Biochemist: The starting design is a nanobody with this sequence: DVQLQESGGGLVQAGGSLRLSCAASGSITSDMIMGWWRQAPGKEREFVARIKVDGDTRLADSVKGRFTISIDSAENTLALQMNRLKPEDTAVYYCFAQEDGLYWGQGTQVTVSS

Its target is the Rae1 protein homolog, possibly just one domain of it: MHTGPVLDVCWSDDGSKVFTASCDKTTKMWDLNSNQTIQIAQHEDPIRTIHWIKAPNYSCVMTDSLDKTLKFWDTSSPNPMMTSRVNLL

Predicted structure:
């Protein structure tokens, strides 16, 4: 569970996972088939929006935070990892 | 901790419309994100739409332009207006609420005949 309000949610394209972005500065991955939850993202400030991004051999979640960064988290493995960061403004 | 009950499903001809409703226990608050997902026999779960209390919405590409999601704060309900229904929209529709956890109801069957 998050320790702050959830600000956005997105689903993987196969419906097996739900991702939540929170005021607690984290994203959690909710695996609906196993009922497991893991934290996959961390920002310096609340995460405002979250998007599932699908490509043929790659999937990621993009987190948009009040810390003025976008972060991309590779979800192709059991423990998603940040693959890139974009500084805004 | 949030209890949800869907209603409004049924049988409809292709091209027709249905309006689904979801009643929530307790007040719908700004701490909630509500939405709908669906599952057809032999298929995986499919996200349909979500809405924030401030009115921000997101719909799946497969339903954009045909479905509208809304919250009625006075009646404490979530709704899904489904227009121009197609046979591939046939599924059990579940409303969900994300608050301190992720919750969904028992679902309501929508069947679209060709």
């Amino acid at each position: 569970m998050h320790t702050g309000p959830v600000l956005d949610v997105c689903w993987s394209d196969d419906g097996s996972k739900v991702f939540t972005a929170s005021c607690d500065k984290t994203t959690k991955m909710w695996d609906l088939n196993s009922n497991q939850t893991i934290q996959i993202a961390q920002h310096e400030d609340p995460i405002r929006t979250i998007h599932w991004i699908k490509a043929p051999n790659y999937s990621c979640v993009m987190t948009d935070s009040l810390d003025k960064t976008l972060k991309f988290w590779d979800t192709s493995s059991p423990n998603p990892m940040m693959t890139s960061r974009v500084n805004l403004l | 901790d949030v209890q949800l009950q869907e209603s409004g499903g049924g049988l409809v001809q292709a091209g027709g419309s249905l309006r689904l409703s979801c009643a929530a226990s307790g007040s719908i608050t700004s701490d909630m994100i509500m939405g709908w997902w669906r599952q057809a026999p032999g298929k995986e779960r499919e996200f349909v739409a979500r809405i924030k209390v401030d009115g921000d919405t997101r719909l799946a590409d497969s339903v954009k332009g045909r479905f509208t999601i809304s919250i009625d704060s006075a009646e404490n309900t979530l709704a899904l207006q489904m227009n121009r229904l197609k046979p591939e929209d046939t599924a059990v529709y579940y409303c969900f609420a994300q608050e301190d956890g992720l919750y969904w109801g028992q679902g309501t069957q929508v069947t679209v005949s060709s």

How do the two sit together?

Structural biologist: All structures and outcomes here are computed predictions, not laboratory measurements. Numbering runs sequentially along each chain, without an antibody scheme.

The binder's framework residues Trp37, Arg45 and Phe47 join Phe96 of CDR3 around the target's Trp11. In CDR2, Arg50 and Arg58 form salt bridges with target Asp8. Ile33 of CDR1 lies along target Val6 to Val9, while CDR3 also reaches the target's Met1, Val6, Val18 and Thr20.

Biochemist: The first variant combines D31Q, K52Q and R58G. What do those binder residues touch, and what happens?

Structural biologist: Asp31 grazes target Pro5, and Lys52 rests on Asp8 while hydrogen-bonding to the Leu7 backbone. Arg58, besides its salt bridge, bonds to the backbone of target Val9 and Ile50. The variant is expected to be a much weaker binder, with no reliable pose. Glycine cannot replace the arginine's bonds, though the three effects cannot be separated.

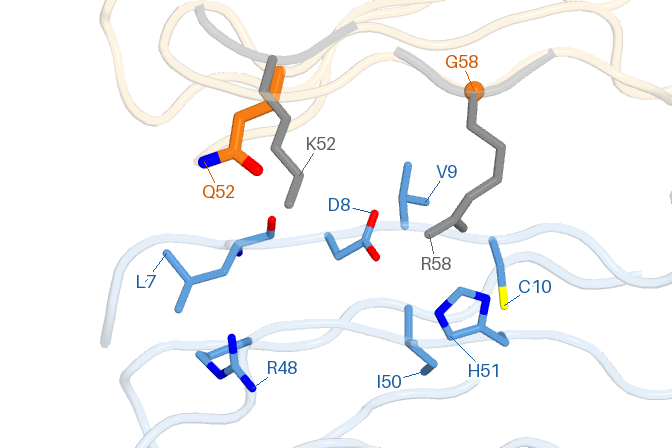
R58G and K52Q overlaid on the earlier pose near target Leu7, Asp8 and Ile50, with old side chains gray, new ones orange and target residues blue. Only one of the repeated predictions is pictured each time, with dashes for its possible hydrogen bonds; the text goes by what most predictions agree on, which may be fewer bonds.

Biochemist: What about F96L, where the binder's ring meets target Trp11?

Structural biologist: The modelled interface deteriorates sharply, and the binder's placement becomes uncertain. Leucine is hydrophobic too, but probably lacks the broad, flat surface that suits a tryptophan neighbor.

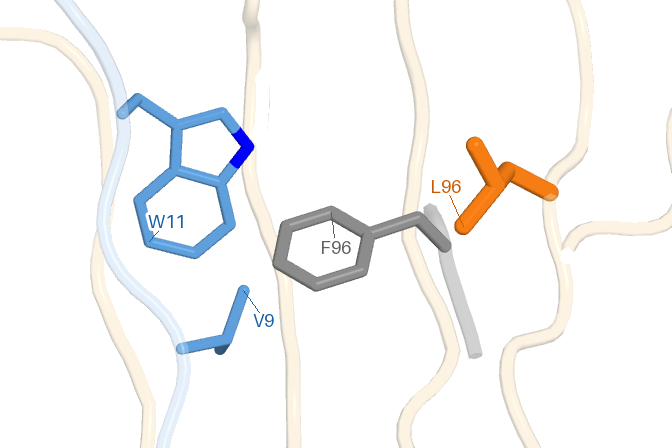
F96L beside target Val9 and Trp11.

Biochemist: Binder Leu102 rests against target Val18. How does L102N fare?

Structural biologist: It is computed to be unfavorable. The binder adopts another pose, where Asn102 hydrogen-bonds to target Asp8 and the backbone of Val9 and Ile50. A polar amide presumably fits the original hydrophobic patch poorly.

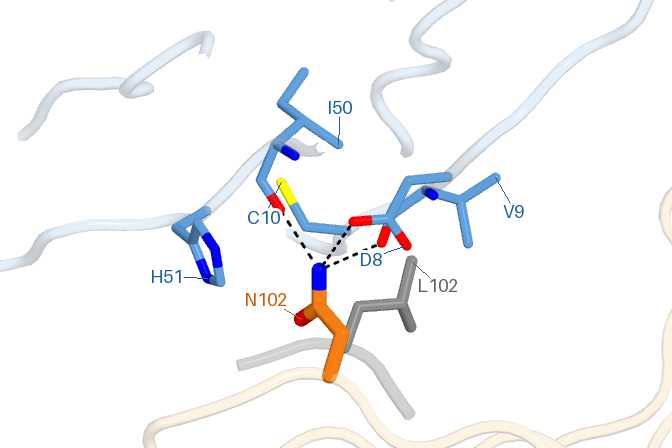
L102N near target Asp8, Val9 and Ile50, with the old binder overlaid on the new pose.

Biochemist: And R58Y, replacing a binder arginine that links to target Asp8, Val9 and Ile50?

Structural biologist: A far weaker binder is expected, and no convincing pose emerges. Tyrosine has no positive charge and probably cannot bond to the acid and the backbone together.

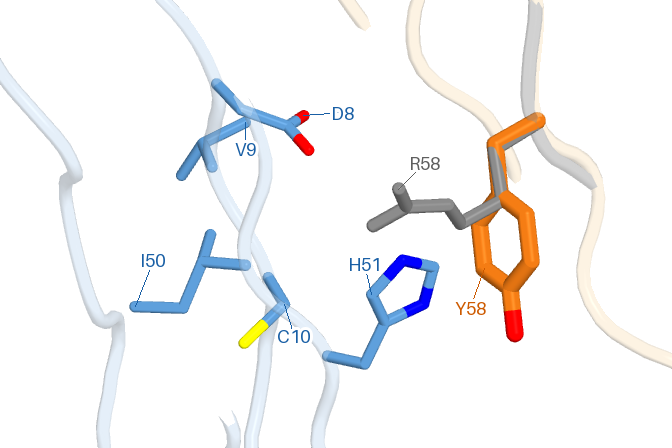
R58Y overlaid on the earlier pose, near target Asp8, Val9 and Ile50.

Biochemist: D31S, K52G and R58K alter the binder residues by target Pro5, Leu7 and Asp8. What follows?

Structural biologist: The combination is computed to be strongly unfavorable, leaving the pose unresolved. Lysine keeps the charge at 58 but lacks arginine's forked hydrogen-bonding group. That may matter, as may the other mutations.

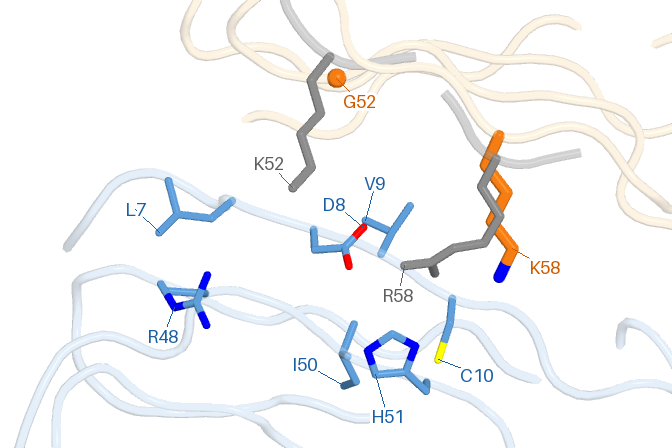
R58K and K52G near target Leu7, Asp8 and Ile50.

Biochemist: Binder Asp100 touches target Met1. What does D100E do?

Structural biologist: The modelled interface improves, making this the best design so far. Glu100 lies against target His2, and their backbones share a hydrogen bond. Binder Gln98 also gains contact with target Val9, and Leu102 with target Trp30. Since the charge is unchanged, the longer side chain may help by letting CDR3 settle differently.

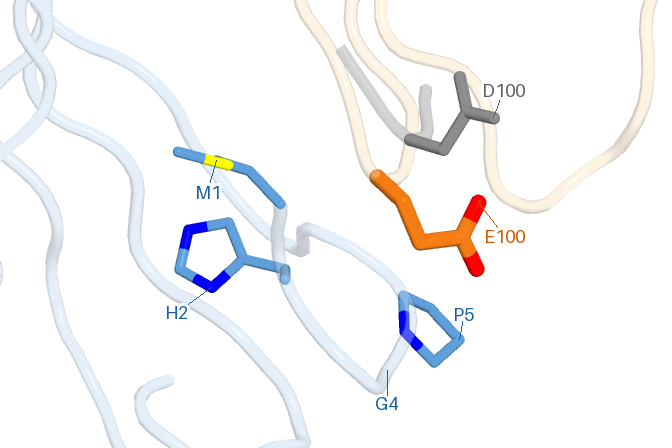
D100E beside target Met1 and His2.

Biochemist: With Glu100 carried forward, what about R50I, Q98K and E100S?

Structural biologist: Arg50 pairs with target Asp8 and touches Val9, Gln98 meets target Val6, Val9 and Thr20, and Glu100 holds His2. This variant is expected to bind much more weakly, and has no dependable pose. Removing a salt bridge and placing a charge among valines are both plausible causes.

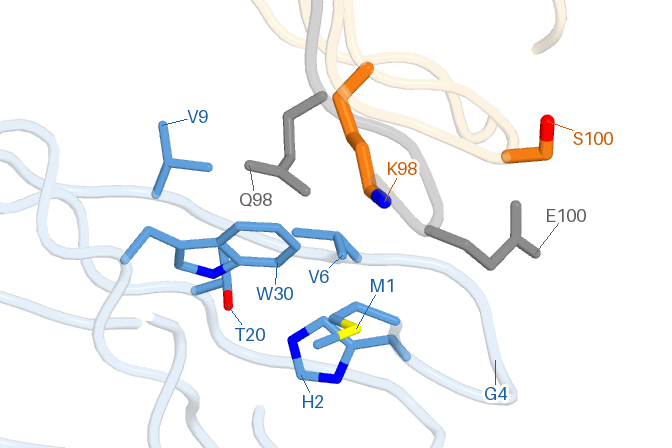
Q98K and E100S overlaid on the earlier pose, near target His2, Val6, Val9 and Thr20.

Biochemist: Next is I33T, where the binder lies along target Val6 to Val9.

Structural biologist: The modelled interface deteriorates badly, with no clear placement. Threonine keeps isoleucine's branching but is smaller and more polar, suggesting that this stretch needs hydrophobic cover.

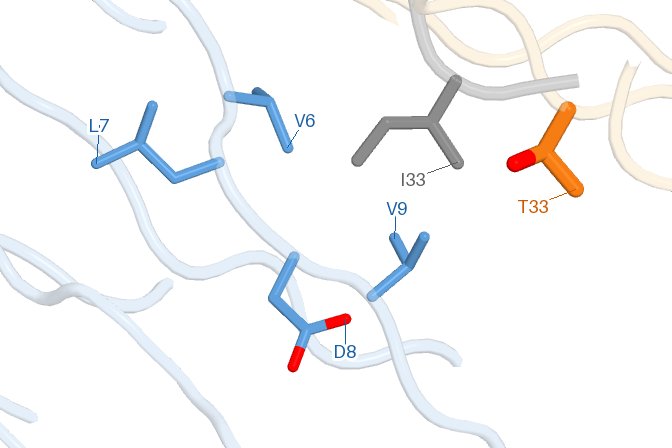
I33T beside target Val6, Leu7, Asp8 and Val9.

Biochemist: How does F96I affect the binder's fit against target Trp11?

Structural biologist: It is computed to be highly unfavorable, and the pose is again uncertain. As with leucine, an aliphatic side chain seems a poor substitute for the ring.

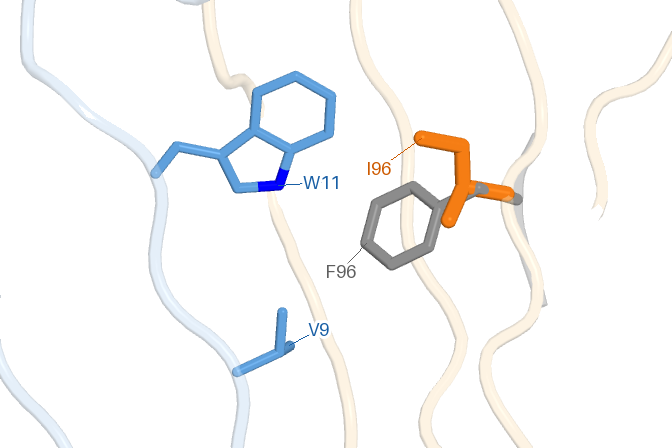
F96I beside target Val9 and Trp11.

Biochemist: And Q98F, at the binder glutamine touching target Val6, Val9 and Thr20?

Structural biologist: That is expected to be a weaker binder. Phe98 keeps those partners and adds target Trp30, but binder Leu102 loses its own contact with Trp30. The bulky ring may crowd its neighbor out.

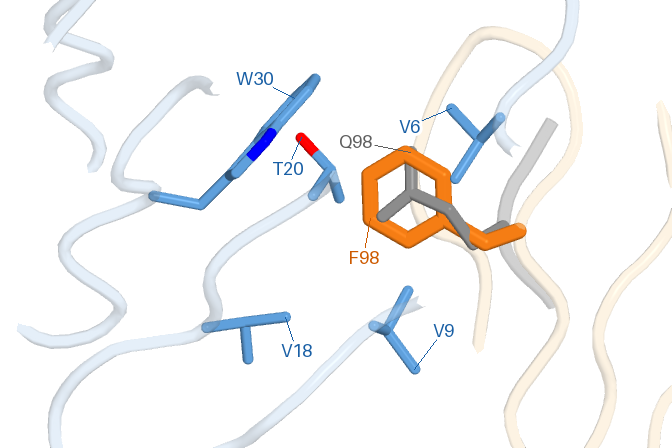
Q98F among target Val6, Val9, Thr20 and Trp30.

Biochemist: What happens with I33L, E99P and E100N together?

Structural biologist: Ile33 covers target Val6 to Val9, Glu99 only brushes Val6, and Glu100 engages His2. The modelled interface improves, and this becomes the best design so far. Leu33 touches target Asp8 and Val9, Pro99 makes a backbone hydrogen bond with Val6, and Asn100 keeps the His2 contacts while adding Met1.

Elsewhere, binder Lys52 switches its hydrogen bond from the backbone of target Leu7 to that of Arg48, and Arg58 gains one to target His51. Binder Phe96 picks up target Val9 as Gln98 loses it. Proline may stiffen CDR3 helpfully, but no mutation can be credited alone.

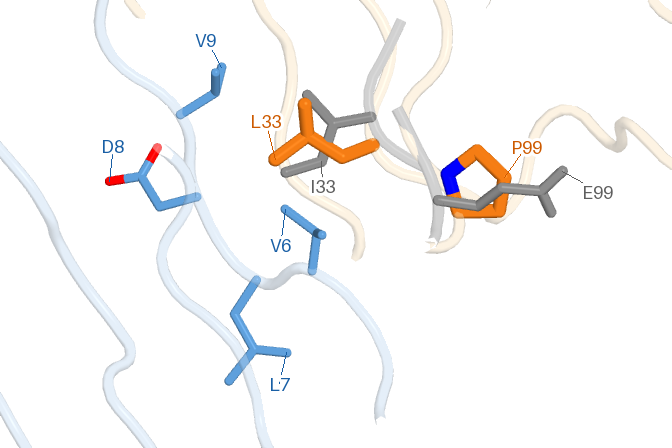
I33L and E99P along target Val6 to Val9.

Biochemist: Keeping those three, what does L102Q do where the binder meets target Val18?

Structural biologist: The mutation is computed to be very unfavorable, with no trustworthy pose. Together with the asparagine result, this suggests that the patch prefers a nonpolar partner.

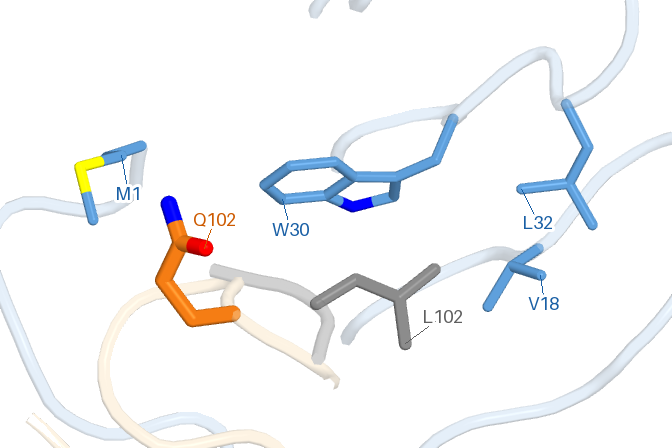
L102Q overlaid on the earlier pose, near target Val18, Trp30 and Leu32.

Biochemist: R50F, R58L and N100W replace both binder arginines at target Asp8 and the asparagine at Met1 and His2. What is predicted?

Structural biologist: A much weaker binder is expected, without a settled pose. Asp8 loses both salt-bridge partners, a likely cost, although the large tryptophan could contribute.

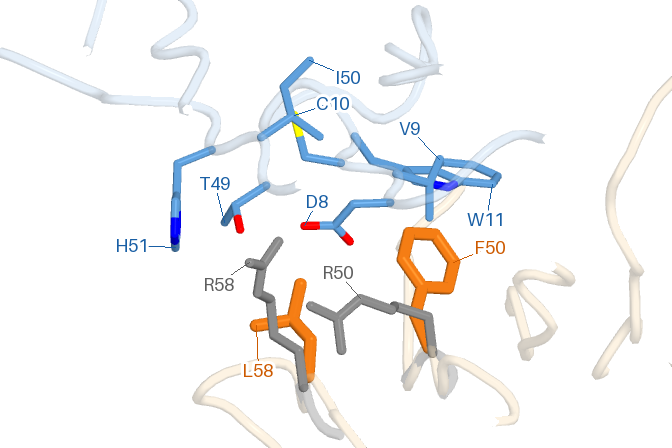
R58L and R50F overlaid on the earlier pose, near target Asp8, Val9 and Ile50.

Biochemist: What about R50I, P99N and N100R?

Structural biologist: Arg50 pairs with target Asp8, while Pro99 and Asn100 make backbone bonds to target Val6 and His2. The modelled interface deteriorates greatly, and no pose is reliable. The missing salt bridge is again a suspect, but Arg50 has not been changed alone.

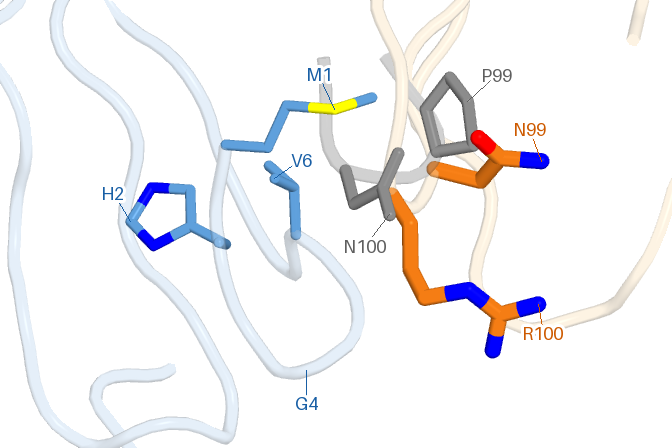
N100R and P99N overlaid on the earlier pose, near target Met1, His2 and Val6.

Biochemist: Binder Gln98 now touches target Val6 and Thr20. How does Q98I fare?

Structural biologist: It is expected to be a stronger binder and becomes the best design so far. Ile98 keeps both contacts and adds target Val9, although binder Pro99 loses its bond to Val6 and Asn100 its packing against His2. Isoleucine probably matches this largely nonpolar surface without phenylalanine's bulk.

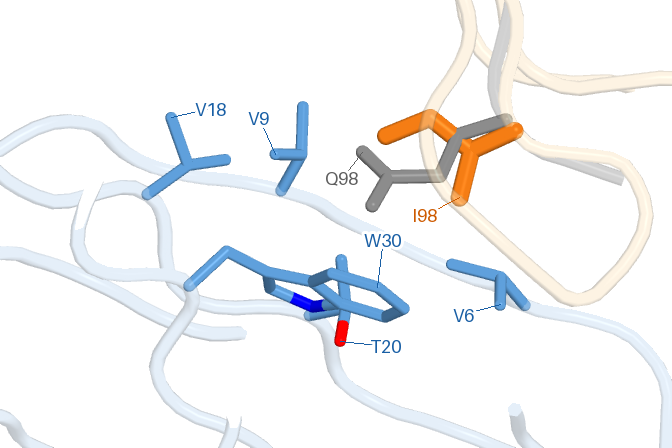
Q98I among target Val6, Val9 and Thr20.

Biochemist: With Ile98 in place, F96I comes up again. The binder's ring now touches target Val9 and Trp11.

Structural biologist: The mutation is computed to be unfavorable, and Ile96 makes no consistent target contact. Binder Arg45 loses its hydrogen bond to target Asn33, and Arg58 its bond to the Val9 backbone. Pro99 and Asn100 regain their lost contacts, and binder Glu44 escapes the like charge of target Asp14, but apparently none of that compensates for the ring.

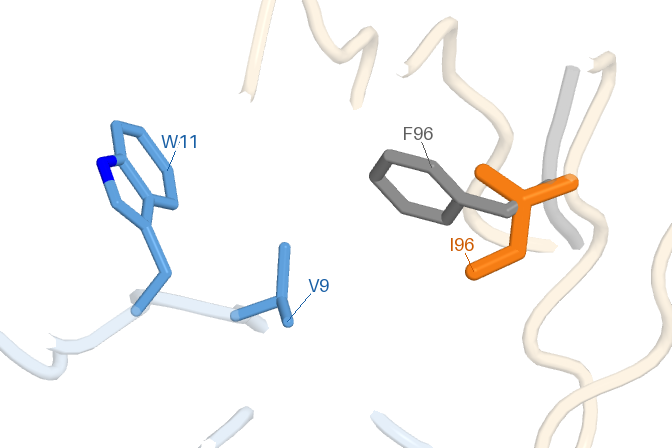
F96I next to target Val9 and Trp11.

Biochemist: And R58I, at the binder's link to target Asp8 and the backbone of Val9 and Ile50?

Structural biologist: The modelled interface deteriorates severely. Ile58 holds no lasting contact with the target, probably because it is short and its side chain offers neither charge nor hydrogen bonds.

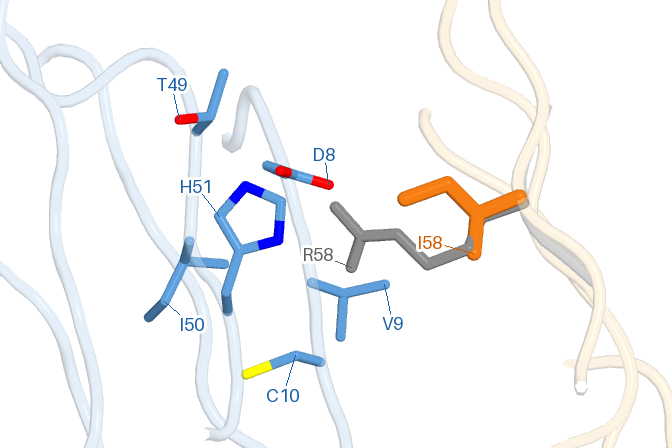
R58I near target Asp8, Val9 and Ile50.

Biochemist: How about K52N, P99V and L102Y?

Structural biologist: Lys52 touches target Asp8 and bonds to the Arg48 backbone, Pro99 skims target Pro5 and Val6, and Leu102 covers target Val18 and Trp30. The variant is expected to be a far weaker binder. Asn52 bonds to the target's Leu7 backbone, Val99 stays peripheral, and Tyr102 keeps both partners while adding target Leu32. These contacts do not readily explain so large a drop.

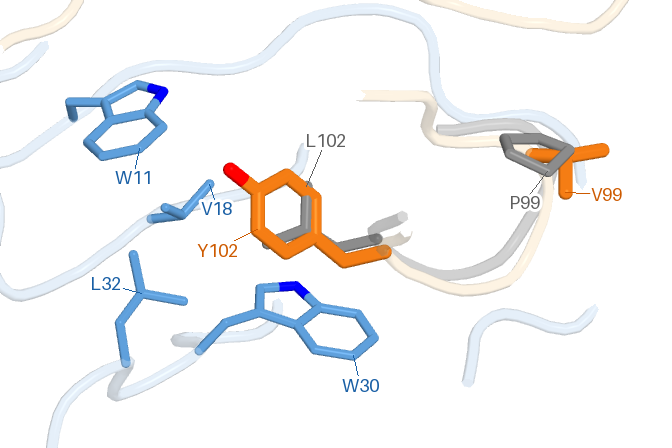
L102Y and P99V, with target Val18, Trp30 and Leu32.

Biochemist: What do L33R, R58H and Y103R do?

Structural biologist: Leu33 sits on target Asp8 and Val9, Arg58 bonds to Asp8 and the nearby backbone, and Tyr103 just reaches target Met1. The set is computed to be strongly unfavorable, with no credible pose. Losing Arg58 or putting a charge at position 33 could each be responsible.

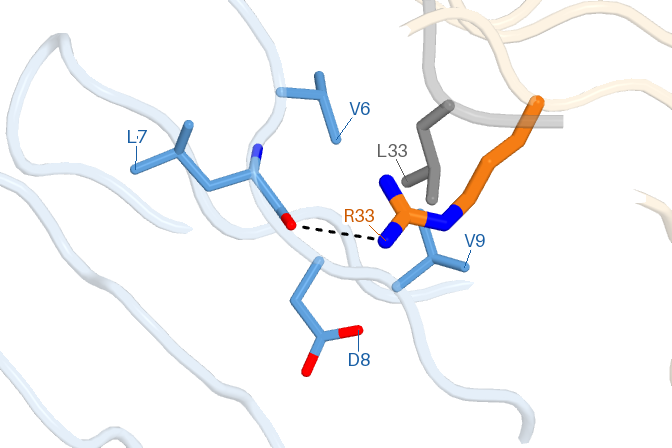
L33R beside target Val6, Leu7, Asp8 and Val9.

Biochemist: Which design comes out best overall?

Structural biologist: The one carrying I33L, Q98I, E99P and D100N relative to the start. It is expected to be a much stronger binder than the starting design, and its interface is predicted with confidence.

Its sequence is: DVQLQESGGGLVQAGGSLRLSCAASGSITSDMLMGWWRQAPGKEREFVARIKVDGDTRLADSVKGRFTISIDSAENTLALQMNRLKPEDTAVYYCFAIPNGLYWGQGTQVTVSS

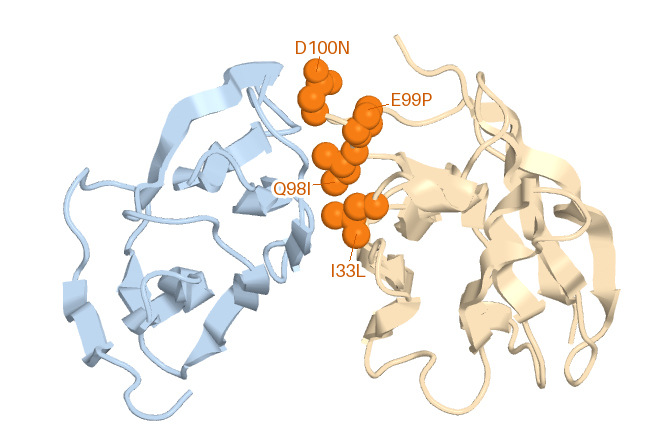
The final complex, with the target pale blue, the binder pale orange and side chains that differ from the start as orange spheres.

Biochemist: So what does this target want from a binder?

Structural biologist: The predictions favor arginines at target Asp8, with hydrophobic packing nearby. Binder Arg58 has the clearest support, bonding to both the acid and the target backbone. Arg50 probably helps too, though it changes only in combinations. Target Trp11 favors aromatic Phe96, alongside the untested framework residues Trp37, Arg45 and Phe47.

Medium-sized nonpolar side chains are favored at three binder positions: leucine or isoleucine at 33 over target Val9, isoleucine at 98 against Val6, Val9 and Thr20, and leucine at 102 on Val18 and Trp30. Binder Pro99 and Asn100 fit the best design, with the latter bonded to the target's His2 backbone, but their separate contributions are unknown.

The predictions argue against replacing Arg58, swapping Phe96 for an aliphatic residue, putting polar side chains at 33 or 102, and placing a bulky ring at 98.